A binder at this site faces a mixed chemical problem: acidic side chains, which are costly to strip of water, lie beside aromatic rings and a nonpolar loop. The target is a prevent-host-death protein from Actinomycetes, possibly one domain of it, and the binder is a nanobody. All structures and outcomes here are a model's predictions, plausible but untested by experiment.

Target: MNAVHFDSYTDARTHLKTLLDAAERGCVATVRRESVLTALVDVERLRRYLAAVSPSHAEALPEAEGWSIFIPGLPVAADGPTFDQAVTEMIEALREYAEDWQDHLLDAPNHRENWGLVQLISLSDDDQLREWLVGAR

Starting nanobody: QVQLQESGGGLVQAGGSLRLSCKASGISFSRSVMTWYRQAPGKERELVALIRRDGKPVTVDSVKGRFTISRDNVQNTVYLEMNNLKPEDTAVYYCNAASMDYFAEYWGQGTQVTVSS

Predicted structure:
């Protein structure tokens, strides 16, 4: 298992294949750029970690003519005439939430507390978000 | 500084009505999901109703048809109109805001509702 790290942008750029290969093998590769330390990681490993540490806690409520879904503590809620359609609308609401968060990324207090959720949404396709919402498996 | 102030609680006979209010300050109210929770003695806090940013209300089955949630984005206030009250509705009612501006959740201090038989 080799640790991969480069202390400069120029060195990292010259050895980009080494950084990518390390990430593919499941290692975290790092690059220092001035005072900032940046990591390259495999996206699916990161996504699975984020999904495991951040369960949705989504709640579904039957209505007279459909379903409502919300996530306590988050400013997202959706509804639809069927459960599947309500989940689809919730996925769209989550996409909008994550986009709005990214538009305000560095200016809000407590912004970092939602970073993991926003990255989970951004790194997940719709089937993965559906599974995260309904808790299957 | 975010503040949520509930009001309108009190003692009421079964079958009676109350209107709870929650005035919010320090947040972008129109970009918040507003929620009412309640907690009866010895029980866990439970959802009662929420109102989406677009004004669409959602209520739980136990209060559906009796409670109505609404919002006034000019006055930064969310309301819970409670009709046909029952002794099991006795609880402290809490206002909750989940805000897009701070990506954070906020709670009021609660208002007591007591329904006598």
């Amino acid at each position: 298992m080799n640790a991969v790290h480069f202390d400069s942008y120029t060195d990292a750029r010259t050895h980009l294949k080494t950084l990518l290969d390390a990430a593919e093998r499941g290692c975290v590769a790092t690059v220092r750029r001035e005072s900032v330390l940046t990591a390259l990681v495999d996206v699916e490993r990161l996504r699975r970690y984020l999904a495991a540490v951040s369960p949705s806690h989504a709640e579904a409520l039957p209505e007279a003519e459909g379903w409502s879904i919300f996530i306590p503590g988050l400013p997202v809620a959706a509804d639809g005439p069927t459960f599947d359609q309500a989940v689809t609308e919730m996925i769209e609401a989550l996409r909008e939430y994550a986009e709005d968060w990214q538009d305000h990324l560095l200016d809000a207090p407590n912004h970092r507390e939602n970073w993991g959720l926003v990255q989970l949404i951004s790194l997940s396709d719709d089937d993965q978000l559906r599974e995260w919402l309904v808790g299957a498996r | 500084q975010v503040q949520l102030q509930e009001s309108g609680g009190g003692l009421v006979q079964a079958g009676g009505s109350l209107r709870l209010s929650c005035k919010a300050s320090g947040i972008s109210f129109s970009r918040s999901v507003m929620t009412w929770y309640r907690q009866a003695p010895g029980k866990e806090r439970e959802l009662v109703a929420l109102i989406r940013r677009d004004g669409k209300p959602v209520t739980v089955d136990s209060v559906k048809g009796r409670f109505t949630i609404s919002r006034d984005n000019v006055q930064n206030t969310v309301y819970l109109e409670m009709n046909n009250l029952k002794p099991e509705d006795t609880a402290v009612y809490y206002c909750n805001a989940a805000s897009m501006d701070y990506f954070a959740e906020y709670w009021g201090q609660g208002t007591q509702v007591t329904v006598s038989s």

Numbering runs sequentially along each chain, not by an antibody scheme. Every change is to the binder, and each design is made from and compared with the running best, initially the starting nanobody.

What does R31T do in CDR1?

Result: Predicted binding is far weaker. R31 forms a salt bridge with D100 on a target helix, which short, neutral threonine cannot reproduce. The model finds no reliable placement for the binder, suggesting that this charge pair helps anchor it.

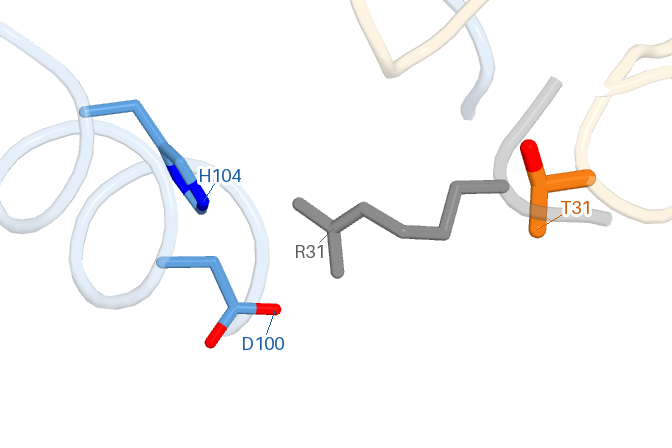
R31T near target D100 and H104, with the old side chain gray, the new one orange and the target blue. Here and below, any dashes link polar atoms that lie close in one sampled model; the discussion ignores those that don't recur across predictions.

What happens with R31A/F103I, in CDR1 and CDR3?

Result: The design scores far below the running best. Alanine cannot pair with target D100, and isoleucine lacks the ring that F103 rests against target Y97, W101 and N114. The binding position becomes uncertain, and losing the arginine could suffice to explain that.

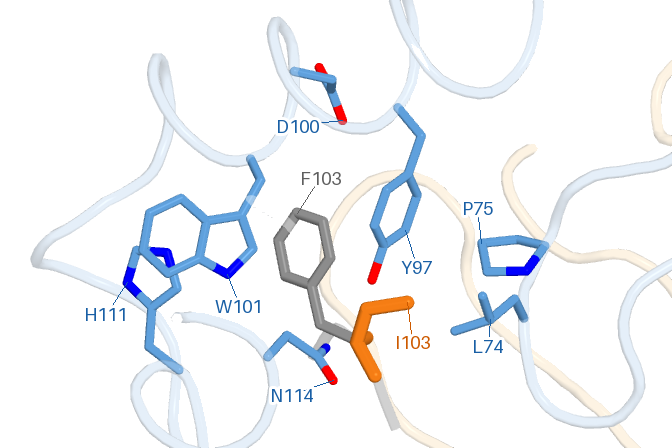
F103I laid onto the earlier pose, near target Y97, W101 and N114.

How does S30T/V58T, in CDR1 and CDR2, fare?

Result: Predicted affinity rises, and this becomes the running best. Position 30 makes no lasting contact either way. V58 lies against target S68; threonine keeps that contact, reaches L61 and hydrogen-bonds to E63 and S68. Its hydroxyl may suit this polar patch, though the two changes cannot be separated.

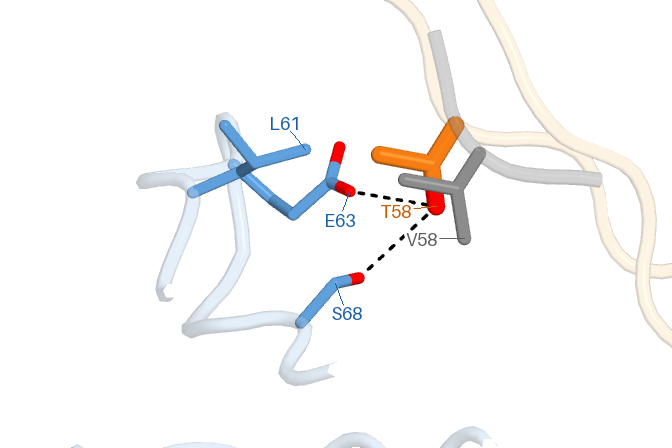
V58T beside target L61, E63 and S68.

What comes of V33W/E105L, in CDR1 and CDR3?

Result: The design is far less likely to bind, by the model, and has no dependable pose. V33 and E105 sit against the target's loop, at P75 and G73 respectively. Tryptophan may be too large for the space, while leucine removes a charge.

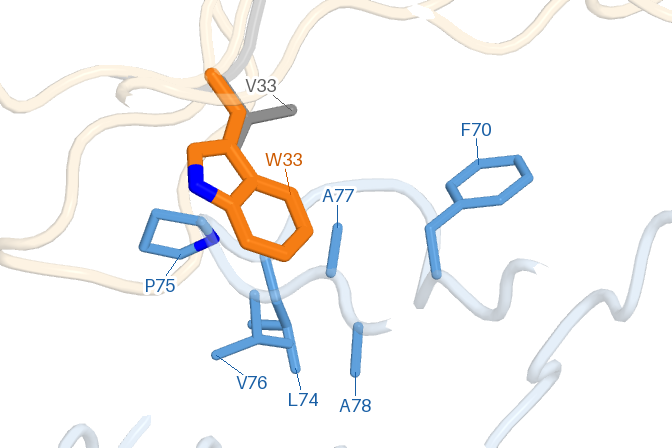
V33W laid onto the earlier pose, near target F70, L74, P75 and V76.

What about S28T in CDR1?

Result: The change is predicted to be harmless, scoring about level, and is not kept. Neither side chain steadily touches the target, so an added methyl has little to act on. Elsewhere, binder T58 loses its packing against target S68.

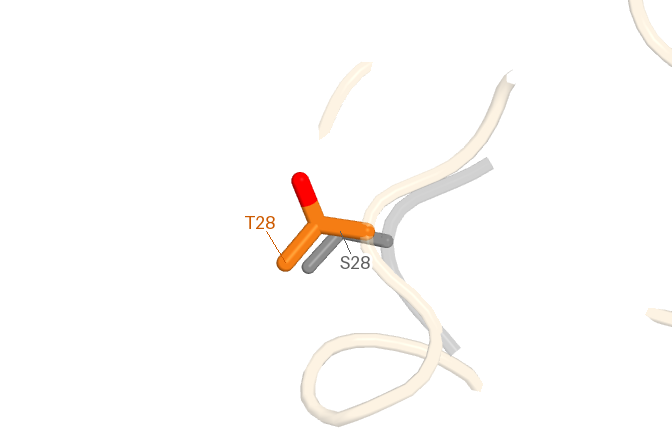
S28T, with no target residue close enough to draw.

Where does V33Q/R52E, in CDR1 and CDR2, lead?

Result: Predicted affinity falls steeply, and no trustworthy complex emerges. R52 lies along the target strand at A77 and A78 and pairs with D79, which glutamate would probably repel. Glutamine also puts a polar amide where valine meets the nonpolar target P75.

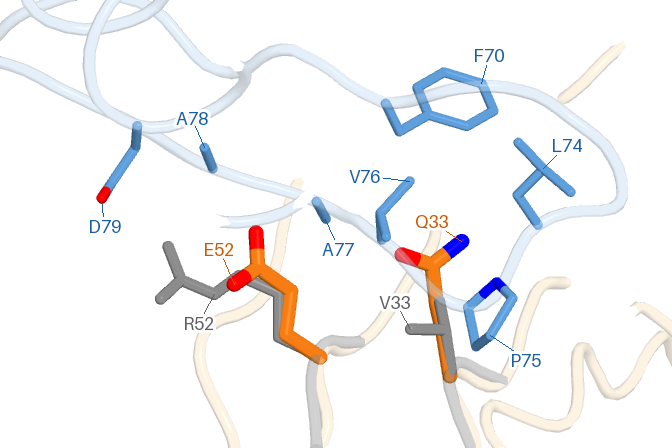
V33Q/R52E laid onto the earlier pose, near target P75, A77, A78 and D79.

How does CDR2 respond to R53Y/T58L?

Result: The pair is predicted to be very harmful, leaving the binder's placement unresolved. R53 only grazes target P75, but tyrosine removes its charge near an acidic surface. Leucine cannot make the hydrogen bonds from T58 to target E63 and S68. Either change could be responsible.

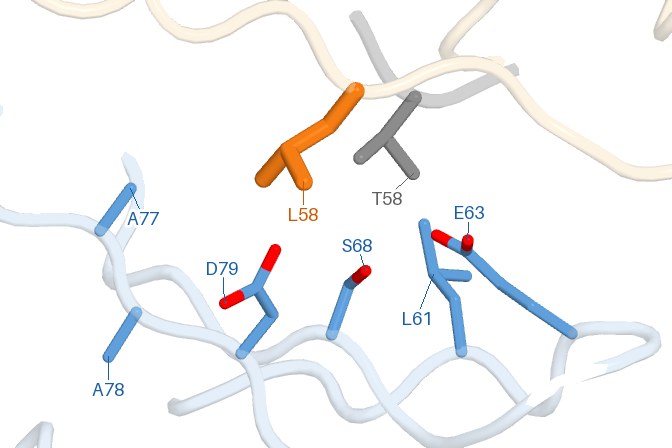
T58L near target L61, E63 and S68.

What is the effect of M100R in CDR3?

Result: Predicted binding is much weaker, with no convincing pose. Methionine nestles against target P75, Y97 and D100. Although acids are nearby, this spot seems to favor a flexible nonpolar chain over a charged group that is costly to bury.

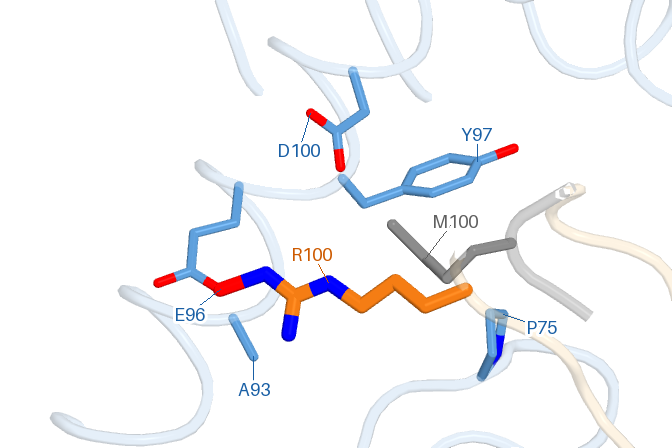
M100R near target P75, E96, Y97 and D100.

What follows from F29I in CDR1?

Result: The design scores far above the running best and replaces it. Neither residue has a steady target contact, but others shift. Binder L47 reaches target L61, R53 hydrogen-bonds to the backbone of target P75, and A98 meets target G73, while T58 loses its packing on target S68. The smaller side chain may let CDR1 settle differently and reseat the binder.

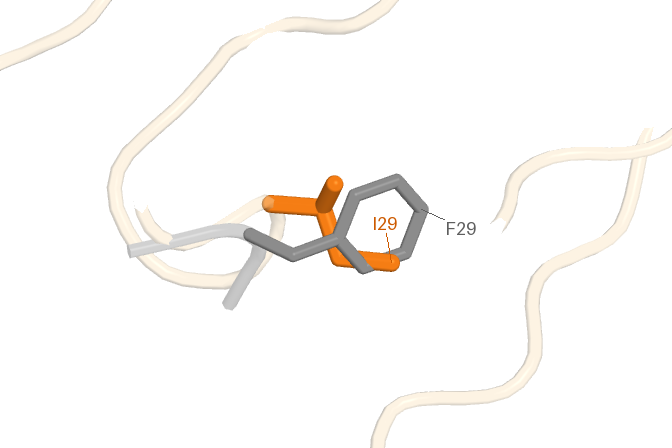
F29I, with no target residue near enough to show.

How does R52W/F103T, in CDR2 and CDR3, compare?

Result: Predicted affinity falls. Tryptophan covers target A77, A78 and D79 but gives up the salt bridge. Threonine leaves the ring's contacts with target Y97, D100 and W101 for N110, H111 and N114, hydrogen-bonding to the N110 backbone. Binder R31 also loses its bridge to target D100, so the new contacts apparently replace more valuable ones.

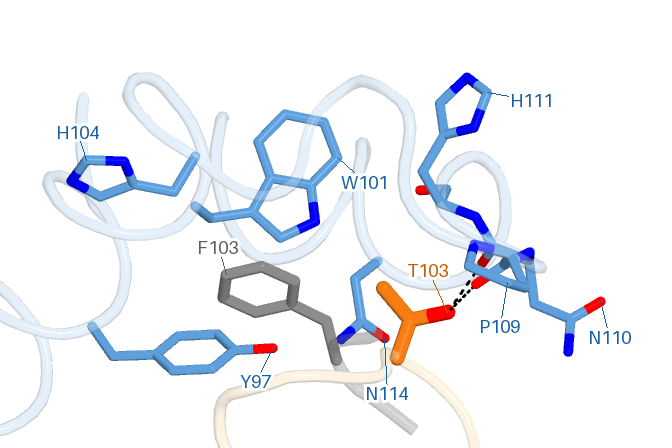
F103T near target Y97, W101, N110, H111 and N114.

What does S99G/Y102E do within CDR3?

Result: The design is less likely to bind, by the model. Position 99 just brushes target P75 before and after; Y102 has no steady contact, and glutamate hardly reaches target N110. Contacts explain little here, though glycine may loosen the loop.

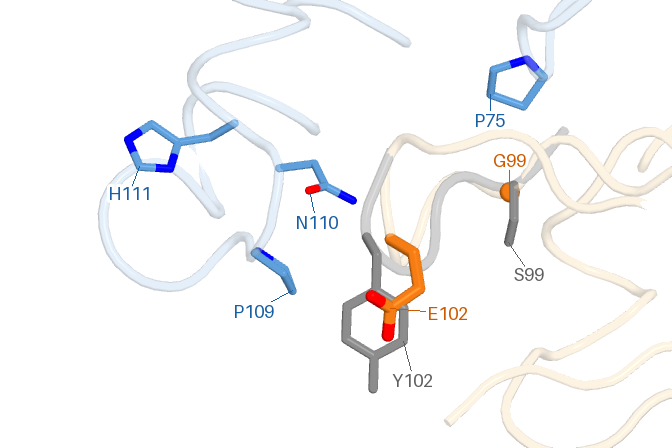
S99G/Y102E near target P75, P109 and N110.

What happens with R31L/F103A?

Result: Predicted binding is far weaker. Leucine makes no stable contact in place of the bridge to target D100. Alanine retains the backbone hydrogen bond to target N114 but loses the packing against Y97, D100 and W101. That bond alone seems unable to make up for the missing side chains.

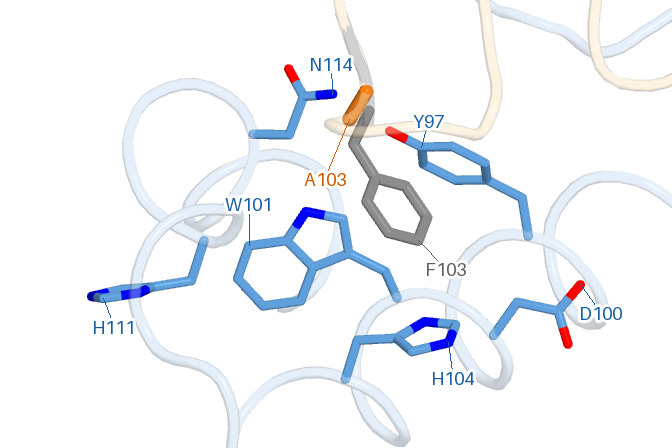
F103A near target Y97, D100, W101 and N114.

How does R52Y/K56R fare in CDR2?

Result: It scores far below the running best. Tyrosine trades the salt bridge with target D79 for packing along A77 to D79 and hydrogen bonds to S68 and the A78 backbone. R56 pairs with target D79 just as lysine does. The contacts do not explain so large a drop.

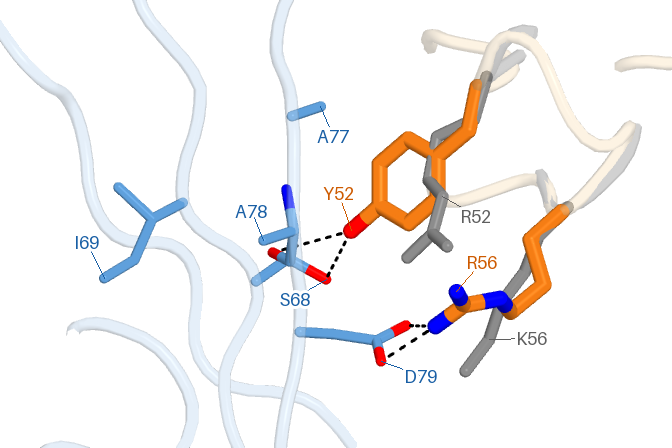
R52Y/K56R beside target S68, A77, A78 and D79.

What comes of Y102R/F103G in CDR3?

Result: The pair is predicted to be harmful. Arginine only skims target N110, where tyrosine has no steady partner. Glycine gives up the packing on target Y97, D100 and W101 and scarcely meets N114. Losing the ring is a plausible cause, perhaps along with added flexibility.

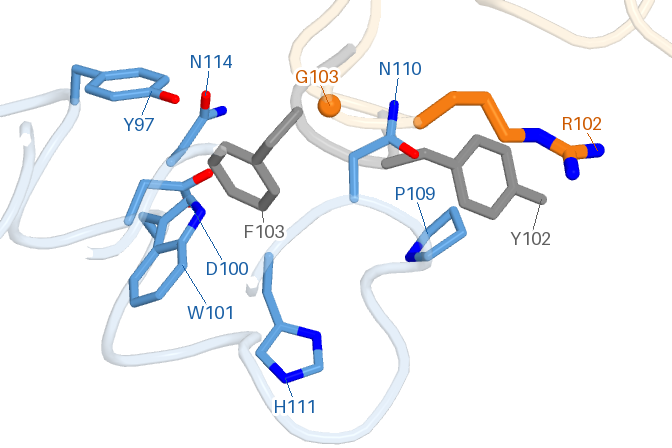
Y102R/F103G near target Y97, W101, N110 and N114.

What about T58K/M100I, in CDR2 and CDR3?

Result: Predicted affinity falls. T58 by now touches the target only lightly, whereas lysine bridges to target E63 and D79 and hydrogen-bonds to S68. Branched isoleucine keeps methionine's contacts with target P75 and Y97 but not D100, and binder R31 loses its bridge to that same aspartate. Gains on the strands may not repay losses on the helix.

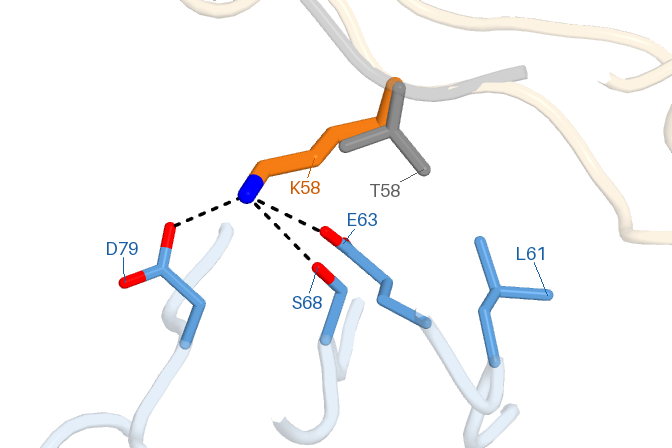
T58K near target E63, S68 and D79.

Where does R52M/T58V in CDR2 lead?

Result: Predicted binding is stronger, and both changes are kept. Methionine gives up the bridge to target D79 but lies against A77 and A78, small nonpolar residues that plausibly suit it. Valine, the original residue, packs against target E63 and S68, which threonine only brushes. Neither change can take sole credit, but the arginine and the hydroxyl are both dispensable in this combination.

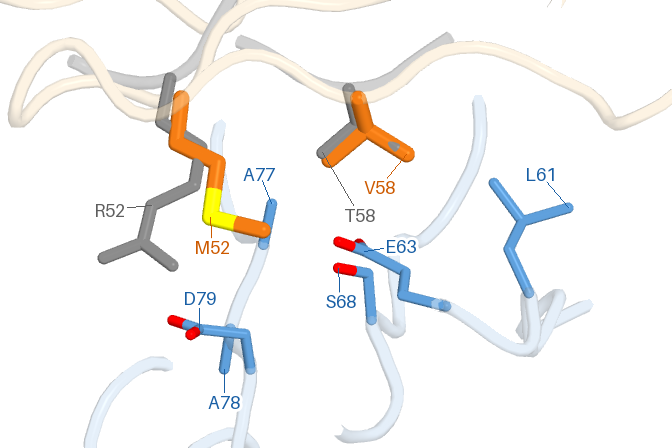
R52M/T58V near target E63, S68, A77, A78 and D79.

This design is the best overall and scores far above the start, with a confidently modelled interface. It carries F29I, S30T and R52M, with position 58 back at valine.

Final nanobody: QVQLQESGGGLVQAGGSLRLSCKASGISITRSVMTWYRQAPGKERELVALIMRDGKPVTVDSVKGRFTISRDNVQNTVYLEMNNLKPEDTAVYYCNAASMDYFAEYWGQGTQVTVSS

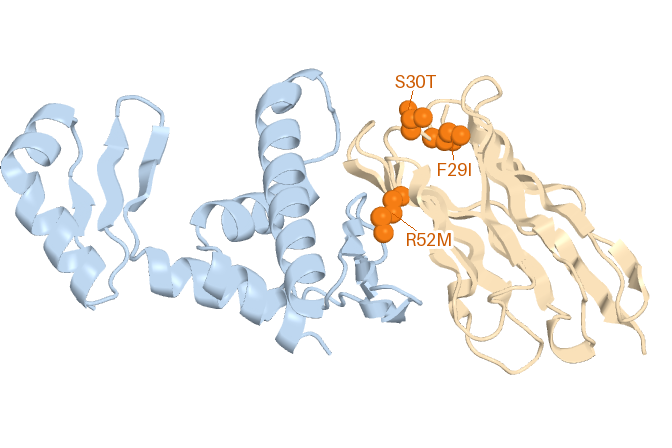
The final complex, with the target pale blue, the binder pale orange and side chains that differ from the start as orange spheres.

On the target's helical side, the predictions favor arginine at binder 31 to pair with target D100, methionine at 100 against P75 and Y97, and phenylalanine at 103 against Y97 and W101, although 103 is never varied alone. Small binder residues V33 and A98 fit the target loop around P75, and framework L47 and L50 cover target F70.

Along the strands, the favored combination is methionine at binder 52 over target A77 and A78, with valine at 58 by E63 and S68. Binder K56 and R53 supply positive charges for target D79 and E96. Away from the contact surface, isoleucine is strongly preferred to phenylalanine at 29.

The predictions argue against removing R31 or putting arginine at 100. With less certainty, since these changes come in pairs, they discourage shrinking F103, a bulky or polar residue at 33, and an acid or aromatic ring at 52. Extra hydrogen bonds and salt bridges do not by themselves make predicted binding stronger.